The target was a MIP18 family-like domain-containing protein from Thermococcus.

Target sequence: MNAEEIYDRLRRVNEPITEMDIVSLGLVERVTVDEDGVKIYLRLAEGIRHPFQNALSWPVRWRIVRDVVKALDDVPKLEILEARNLTRYYPEED

Starting nanobody, numbered sequentially along the chain: QVQLQESGGGLVQAGSSLRLACAATGSNFEPIDMGWYRQAPGKQRGMVAIIYSNGRTDYADSVKGRFTISRDNAKNTVYLQMNSLKPEDTATYYCHALILLKGRGVVRLGDYWGQGTQVTVSS

Predicted starting complex, target first:
Amino acid sequence: MNAEEIYDRLRRVNEPITEMDIVSLGLVERVTVDEDGVKIYLRLAEGIRHPFQNALSWPVRWRIVRDVVKALDDVPKLEILEARNLTRYYPEED
Amino acid sequence: QVQLQESGGGLVQAGSSLRLACAATGSNFEPIDMGWYRQAPGKQRGMVAIIYSNGRTDYADSVKGRFTISRDNAKNTVYLQMNSLKPEDTATYYCHALILLKGRGVVRLGDYWGQGTQVTVSS
């Protein structure tokens, strides 16, 4: 599965308050696909772009990450990161 | 390698109308949202209007009811219809777009800005 196909799948994931997809809200910064796996870089720490200027609460961020994982449940080496500081959302650390 | 080109600015009298256009050109790209920002001398650049890929719009309070943003997805072009112009609308107007760059193994979101078009409203 290539990066464009993964990005299109992410259009099915909504931000739960606005009910807009996370791609349209500019929350998906980058998708990379290579032999080492799939990395999804999300802009969850900065929140929704102008004019909403809302920081996403941690319950909202958690729901988005869970919904991304579900949308990509057939991807064997999935990593989800915060775009700004590379903090990992998924897989969770022990 | 996407470029935004604004057009339609000019000098008009208060109460007049202008229509700005901004076209995105390039290869292997998809605009997500497009919009207009403006900056008067000595002031910060501020949002005027945004149109999202799903058709939702947002406007600055100072332009609501006077300005209308619209989008032609076939031409990757956004328009700003500016009615009932006031001297306080005088500014350089910048097109902005969030654009996906589509490449091998990577899709990346980027912010793109036009070079600006001057709108001057005389009293």
């Amino acid at each position: 599965m290539n990066a464009e196909e993964i990005y299109d799948r992410l259009r099915r994931v909504n931000e739960p308050i606005t009910e807009m997809d996370i791609v349209s809200l500019g929350l998906v910064e980058r998708v990379t696909v290579d032999e080492d796996g799939v990395k999804i870089y999300l802009r969850l720490a900065e929140g929704i772009r102008h004019p909403f200027q809302n920081a996403l609460s941690w319950p909202v961020r958690w729901r988005i990450v869970r919904d991304v994982v579900k949308a990509l449940d057939d991807v064997p080496k999935l990593e989800i990161l915060e775009a700004r500081n590379l903090t990992r959302y998924y897989p969770e650390e022990d | 390698q996407v470029q935004l080109q604004e057009s339609g600015g000019g000098l008009v009298q208060a109460g007049s109308s202008l229509r700005l256009a901004c076209a995105a050109t390039g290869s292997n790209f998809e605009p997500i949202d497009m919009g207009w920002y403006r900056q008067a001398p000595g002031k910060q650049r501020g949002m005027v209007a945004i149109i999202y890929s799903n058709g939702r719009t947002d406007y600055a309070d100072s332009v609501k009811g006077r300005f209308t943003i619209s989008r032609d997805n076939a031409k990757n072009t956004v328009y700003l219809q500016m009615n009932s112009l006031k001297p306080e609308d005088t500014a350089t107007y910048y097109c902005h777009a969030l654009i996906l760059l589509k490449g091998r193994g990577v899709v990346r979101l980027g912010d793109y800005w036009g070079q600006g078009t001057q709108v001057t409203v005389s009293s």

All structures and outcomes here are computed predictions, and none was checked by experiment.

## Round 1: L100N

Leu100, in the binder's CDR3, packed against Tyr7 on a target helix. The short version for L100N was likely worse binding than the starting design, which remained the incumbent. The variant could not be placed on the target with confidence. A small polar amide is probably a poor substitute for leucine against an aromatic ring.

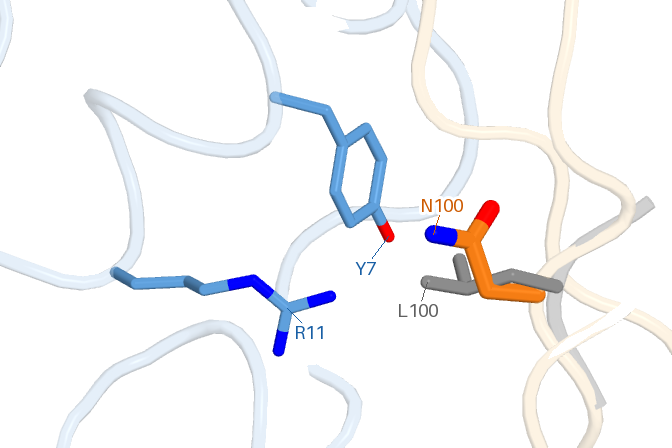
L100N overlaid on the earlier pose near target Tyr7 and Arg11, with the old side chain gray, the new one orange and target residues blue. Throughout, dashed lines are the polar contacts of just the one model drawn; some don't hold up in repeat predictions, and the text doesn't count them.

## Round 2: V107A

Val107 of CDR3 packed on the target's Ala3, Glu4 and Tyr7, and made a main-chain hydrogen bond with target Val31. With V107A in place, the binder was predicted to outbind the incumbent, and replaced it.

Alanine kept everything except the Glu4 contact. Elsewhere, binder Arg104 gained a backbone hydrogen bond with Ala3, and binder Leu109 reached target Val28. The smaller side chain may have let the loop settle more snugly between the target's helix and strand.

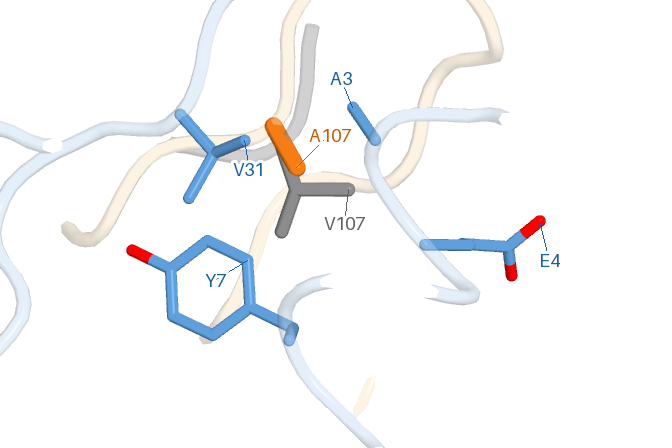
V107A with target Ala3, Glu4, Tyr7 and Val31.

## Round 3: N54T/K102N/L109H

Asn54 in CDR2 only grazed target Met20, Asp21 and Ser24. In CDR3, Lys102 packed and formed a salt bridge with target Glu4, while Leu109 lay on target Gly26, Val28 and Glu29, pairing its backbone with the last.

The modelled interaction of N54T/K102N/L109H lost much strength against the incumbent, and no reliable pose emerged. Removing the charge or putting a polar ring in leucine's place could each have hurt, but the effects could not be separated.

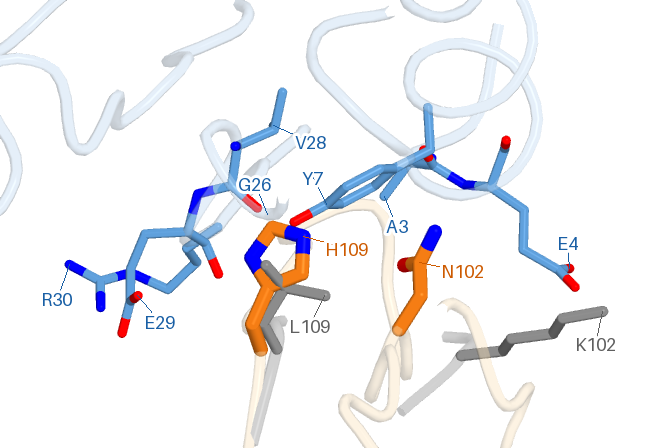
L109H and K102N overlaid on the earlier pose, near target Glu4, Gly26, Val28 and Glu29.

## Round 4: I32L

Ile32 in CDR1 rested on the target's helical Val23 and Ser24. For I32L, the predicted call was reduced binding, so isoleucine stayed. Leucine held Val23 but let go of Ser24, while binder Ile50 picked up target Pro51. Moving the side-chain branch outward may have loosened the local fit in this background.

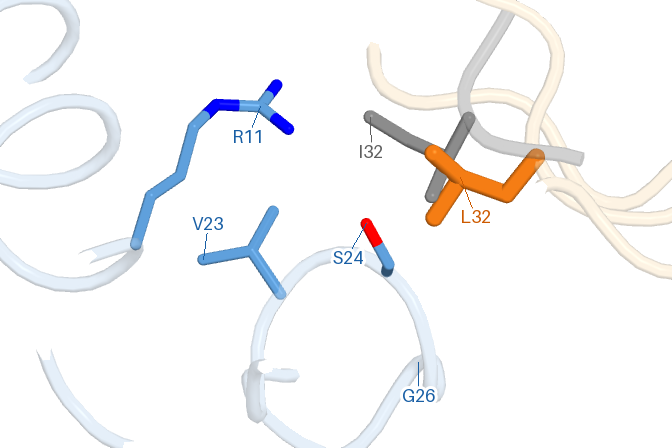
I32L with target Arg11, Val23, Ser24 and Gly26.

## Round 5: L109W

This mutation put tryptophan where the binder's Leu109 lay across target Gly26, Val28 and Glu29. The short version was likely far worse binding, and it was dropped. No convincing complex was obtained. Leucine sat close to the target's main chain, where a large indole would plausibly disturb the backbone pairing with Glu29.

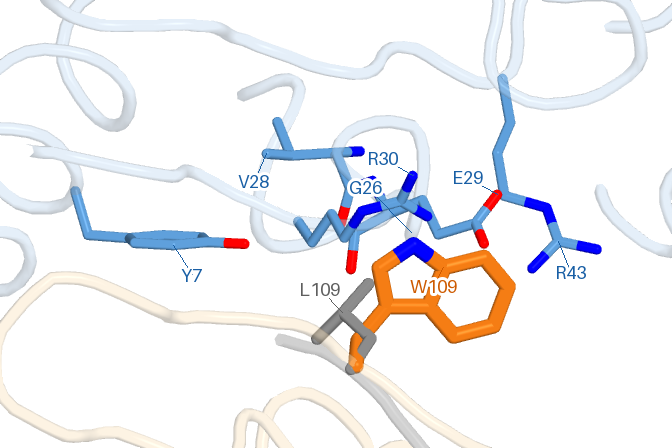
L109W with target residues including Gly26, Val28, Glu29 and Arg43.

## Round 6: L109F

Next, phenylalanine replaced the same binder leucine on target Gly26, Val28 and Glu29. With L109F in place, the binder was predicted to underperform the incumbent by a wide margin. Its placement was again uncertain. Since phenylalanine is fully hydrophobic, the trouble was more likely the size and flat shape of the ring than polarity.

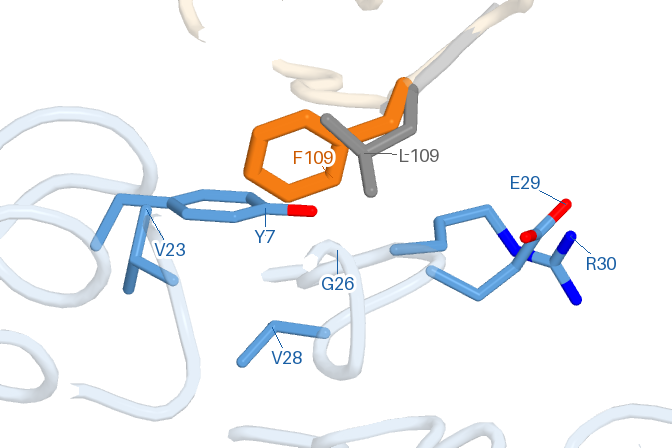
L109F overlaid on the earlier pose, near target Gly26, Val28 and Glu29.

## Round 7: V106A

Binder Val106 packed on Arg30 and Thr32, on the face of a target strand. The computed interaction of V106A was much weaker than the incumbent's, and the model settled on no trustworthy pose. Valine's branched side chain favors an extended backbone and covered those neighbors, so alanine probably sacrificed both shape and packing.

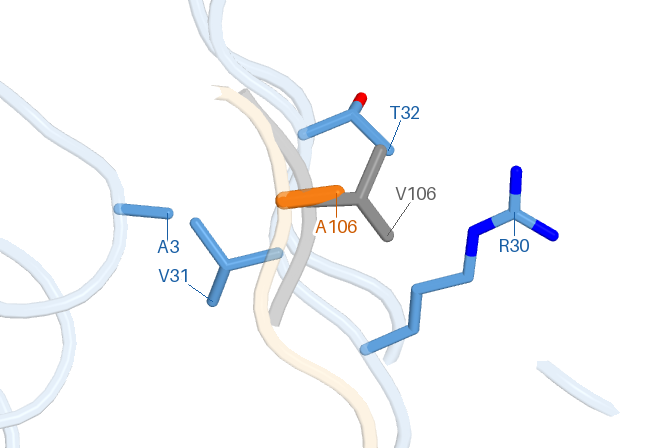
V106A with target Ala3, Arg30, Val31 and Thr32.

## Round 8: E30Q/I32V/S53N

In CDR1, Glu30 formed a salt bridge with target Arg11, though it also lay near the like-charged target Asp8, and Ile32 packed on target Val23 and Ser24. Ser53 in CDR2 hydrogen-bonded to that same serine.

The predicted call on E30Q/I32V/S53N was sharply reduced binding, without a dependable pose. Neutralizing the glutamate and trimming the isoleucine were both plausible costs, but no single mutation could be blamed.

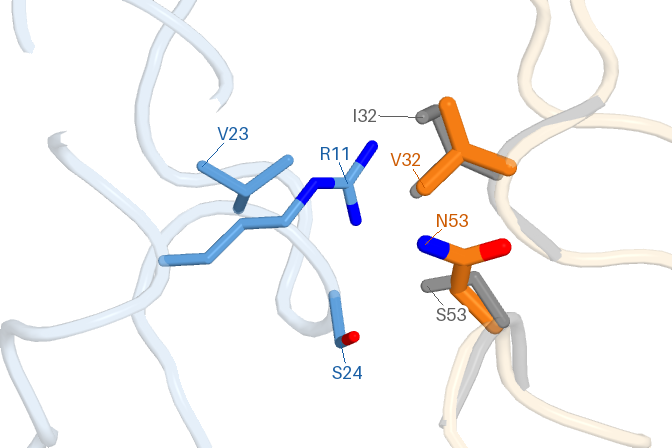
I32V and S53N overlaid on the earlier pose, near target Arg11, Val23 and Ser24.

## Round 9: K102V

The binder's Lys102 lay against target Glu4 and paired with its charge. The short version for K102V was likely worse binding, and lysine stayed. The variant's position on the target was unresolved. Valine has neither the reach nor the positive charge that presumably suited this acidic spot on the helix.

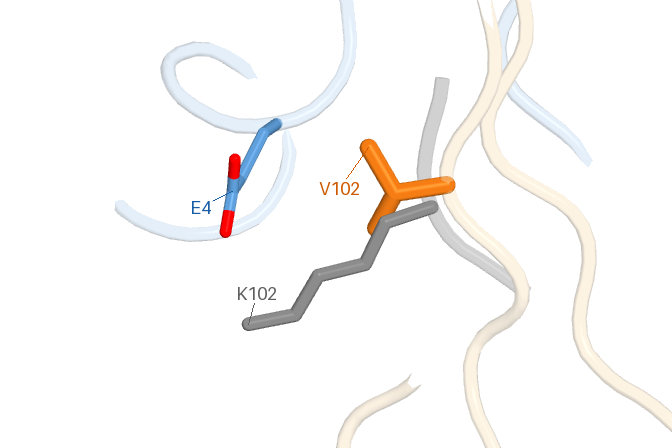
K102V with target Glu4.

## Round 10: G103L

Gly103 in CDR3 made only glancing contact with target Ala3 and Glu4. With G103L in place, the binder was predicted to fall far below the incumbent, and it could not be docked with any certainty. Lost contacts hardly explained this. Glycine may allow a turn in the loop that leucine cannot easily adopt.

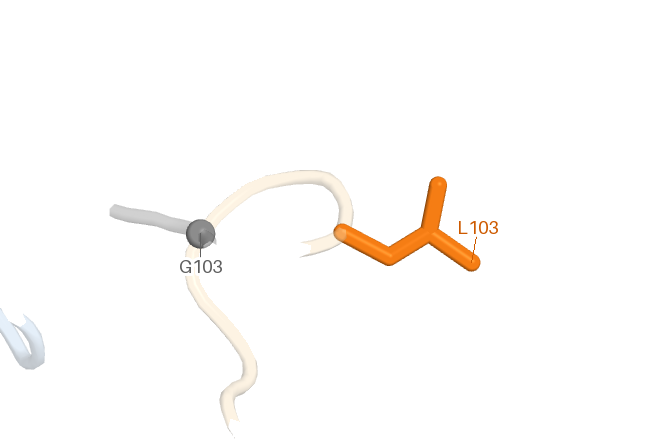
G103L overlaid on the earlier pose, with no target residue close enough to be drawn.

## Round 11: G105N

Gly105, further along CDR3, made a backbone hydrogen bond with target Val33. The modelled interaction of G105N gained strength, and this variant, also carrying V107A, became the incumbent.

Asparagine kept that bond and added no contact, so the interface offered no direct explanation. It tolerates many of glycine's turn conformations while being less flexible, which may have steadied the loop.

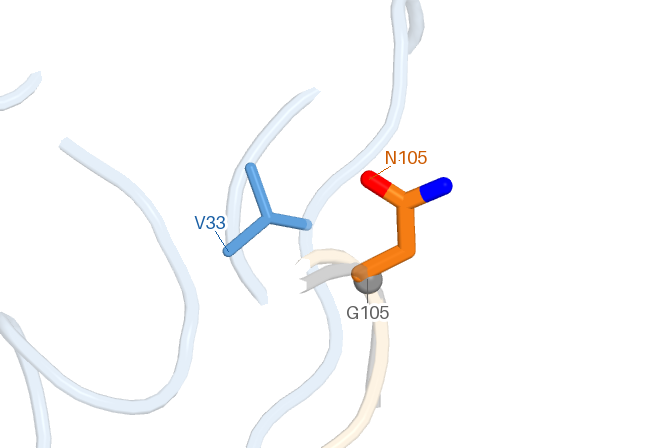
G105N with target Val33.

## Round 12: I32L

I32L was tried in the new background, where binder Ile32 still packed on target Val23 and Ser24. The predicted call was essentially no effect on binding, and the incumbent stood. Leucine merely brushed Val23, and binder Tyr52 and Arg56 lost their packing on target Met20. Those losses made the even outcome hard to explain.

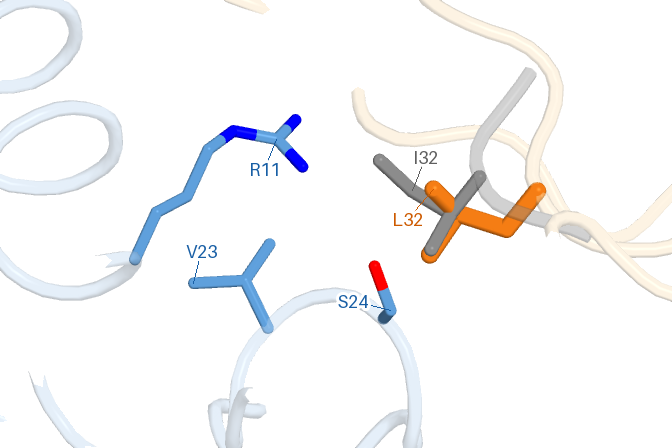
I32L with target Arg11, Val23 and Ser24.

## Round 13: A107V

This mutation restored valine where binder Ala107 packed on target Ala3 and Tyr7 and paired with the Val31 backbone. The short version was likely much worse binding, so alanine stayed.

Valine kept those contacts and touched target Glu4 again, but binder Lys102 lost its salt bridge to Glu4, and framework Met47 came off target Pro51. As round 2 had suggested, extra bulk here seemed to cost contacts elsewhere.

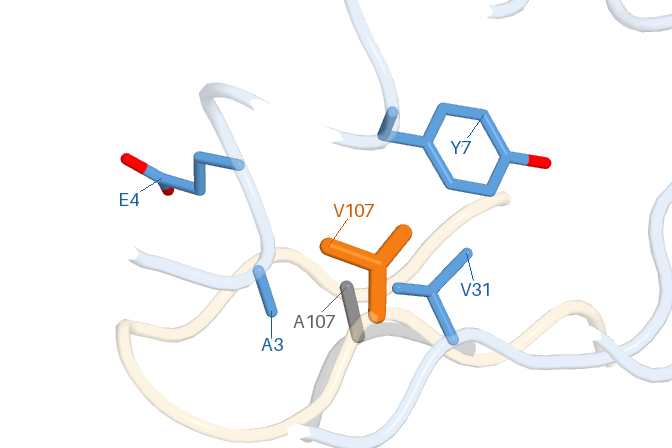
A107V with target Ala3, Glu4, Tyr7 and Val31.

## Round 14: L109W

Tryptophan was tested again at binder Leu109, which now packed on target Gly26 and Glu29 and retained its backbone bond to Glu29. With L109W in place, the binder was expected to underperform the incumbent badly. Once more there was no credible pose, suggesting that Asn105 had done nothing to make room for the ring.

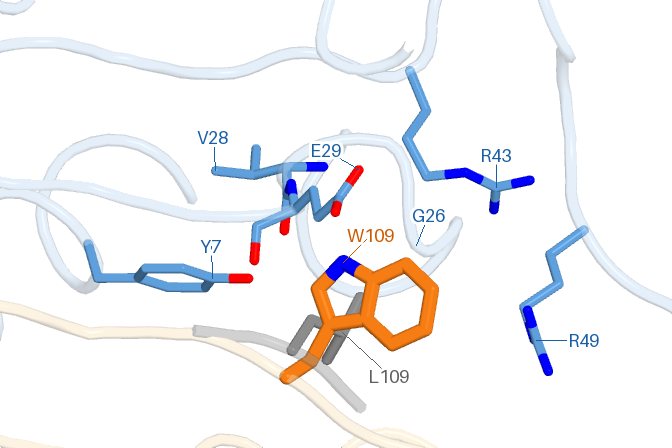
L109W with target residues including Gly26, Glu29, Arg43 and Arg49.

## Round 15: S53H

Ser53 in CDR2 hydrogen-bonded to target Ser24. The predicted interaction of S53H kept about the strength of the incumbent, which was retained. Histidine gave up the bond and only skimmed target Arg11 and Ser24, so that hydrogen bond probably contributed little.

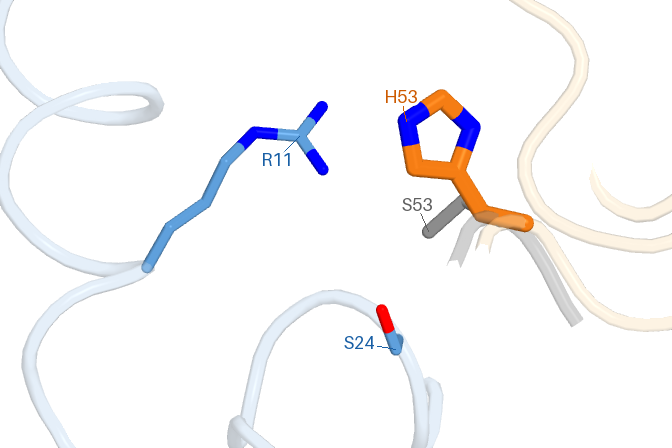
S53H with target Arg11 and Ser24.

## Round 16: D33N/N105G/A107V

Asp33 in CDR1 lightly touched target Ser24 and His50. Binder Asn105 and Ala107 paired with the backbones of target Val33 and Val31, the alanine also packing on Ala3 and Tyr7. The predicted call on D33N/N105G/A107V was no real change, and the incumbent stayed.

Asn33 gained a hydrogen bond to the Ser24 backbone. Both strand pairings survived, and Val107 touched target Glu4. Binder Arg104 lost its bond to Ala3, while binder Arg108 escaped a like-charge approach to target Arg30. Since two favorable mutations had been undone, D33N may have compensated, but it was never tested alone on the incumbent.

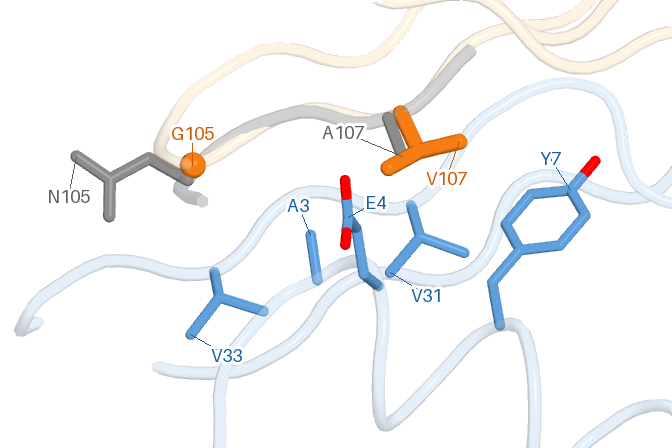
A107V and N105G with target Ala3, Glu4, Tyr7, Val31 and Val33.

## Round 17: D58Y

Asp58 in CDR2 scarcely reached Pro51, in a target loop. The short version for D58Y was likely better binding, and it joined V107A and G105N in the incumbent.

Tyrosine packed on the proline, a nonpolar surface that presumably suited a ring better than a carboxylate. This apparently outweighed the loss of binder Met47's packing on Pro51, Ser53's bond to target Ser24 and Leu109's packing on target Glu29.

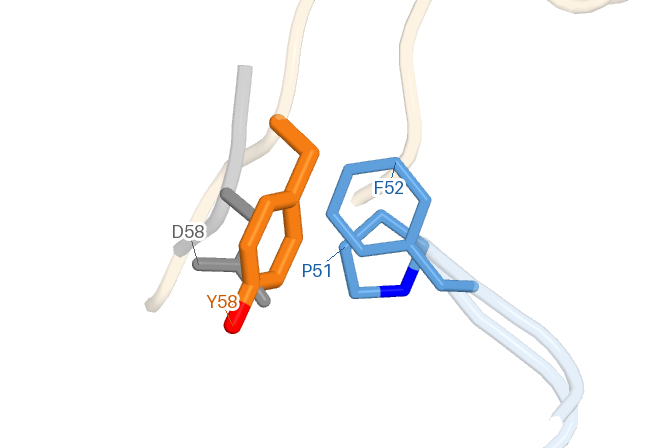
D58Y with target Pro51 and Phe52.

## Round 18: L109W

Binder Leu109 now packed only on target Gly26, with its backbone still bonded to Glu29. With L109W in place, the binder was predicted to bind far more weakly than the incumbent, and leucine stayed.

This time there was a pose to inspect. Tryptophan kept the backbone pairing, hydrogen-bonded to the target's Val28 backbone and packed on its Glu29, Arg43 and Arg49, but left Gly26. The added contacts did not account for the result; perhaps the ring fitted poorly at leucine's site and was pushed among charged side chains.

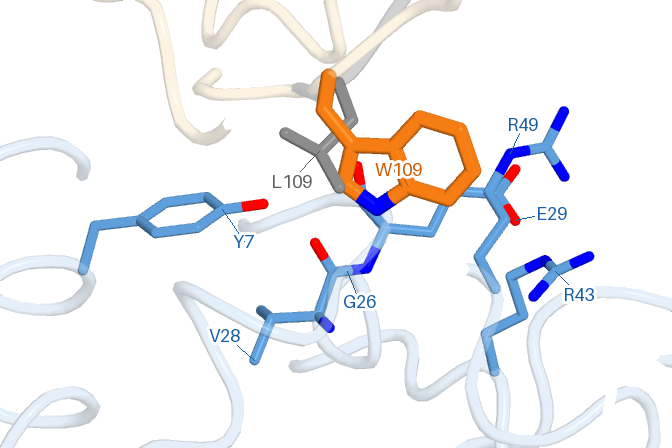
L109W with target residues including Val28, Glu29, Arg43 and Arg49.

## Round 19: I32L/Y58I/R104Y

Binder Ile32 packed on target Ser24, Tyr58 lay on target Pro51, and Arg104 made a backbone bond with target Ala3. The modelled interaction of I32L/Y58I/R104Y gained strength over the incumbent, and all three were kept.

Leu32 shifted to target Val23, Ile58 stayed on Pro51, and Tyr104 kept the backbone bond while adding packing on target Asn2. Binder Ser53 and Leu109 recovered their Ser24 bond and Glu29 packing, though binder Tyr37 lost a hydrogen bond to target His50. I32L had not helped alone, which pointed toward the other mutations without isolating either.

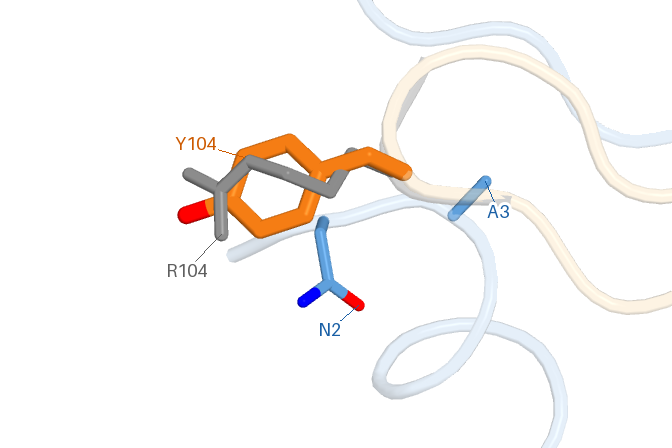
R104Y with target Asn2 and Ala3.

## What the target wants

The best design overall was I32L/D58I/R104Y/G105N/V107A relative to the start, with a confidently modelled interface and far better predicted binding.

Final sequence: QVQLQESGGGLVQAGSSLRLACAATGSNFEPLDMGWYRQAPGKQRGMVAIIYSNGRTIYADSVKGRFTISRDNAKNTVYLQMNSLKPEDTATYYCHALILLKGYNVARLGDYWGQGTQVTVSS

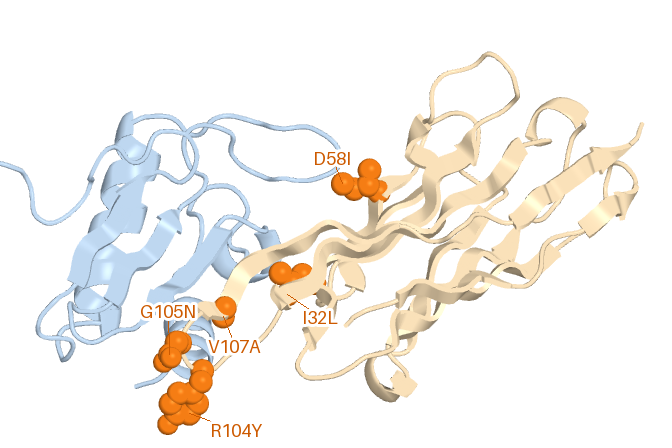
The whole final complex, with the target pale blue, the binder pale orange and side chains that differ from the start as orange spheres.

The predictions favored a CDR3 running along the target's strand, with binder residues 105, 107 and 109 backbone-bonded to target Val33, Val31 and Glu29. Its side chains had distinct needs: asparagine at 105, branched valine at 106 over target Arg30 and Thr32, small alanine at 107, and leucine at 109. Against the target's first helix, they favored hydrophobic Leu100 on Tyr7 and long, basic Lys102 by Glu4, followed by Gly103.

At the target's His50 and Pro51, they favored nonpolar packing, with tyrosine or isoleucine at binder position 58 alongside Met47, Ile50 and Leu98. Salt bridges from binder Glu30 to target Arg11 and binder Asp111 to target Arg49 were present at both start and finish, though neither was tested alone. Binder positions 32 and 53 appeared more forgiving.

The changes to avoid, by these predictions, were rings at 109, trimming Val106, enlarging Gly103 or, on its own, Ala107, a polar amide at 100, and stripping the charge from 102.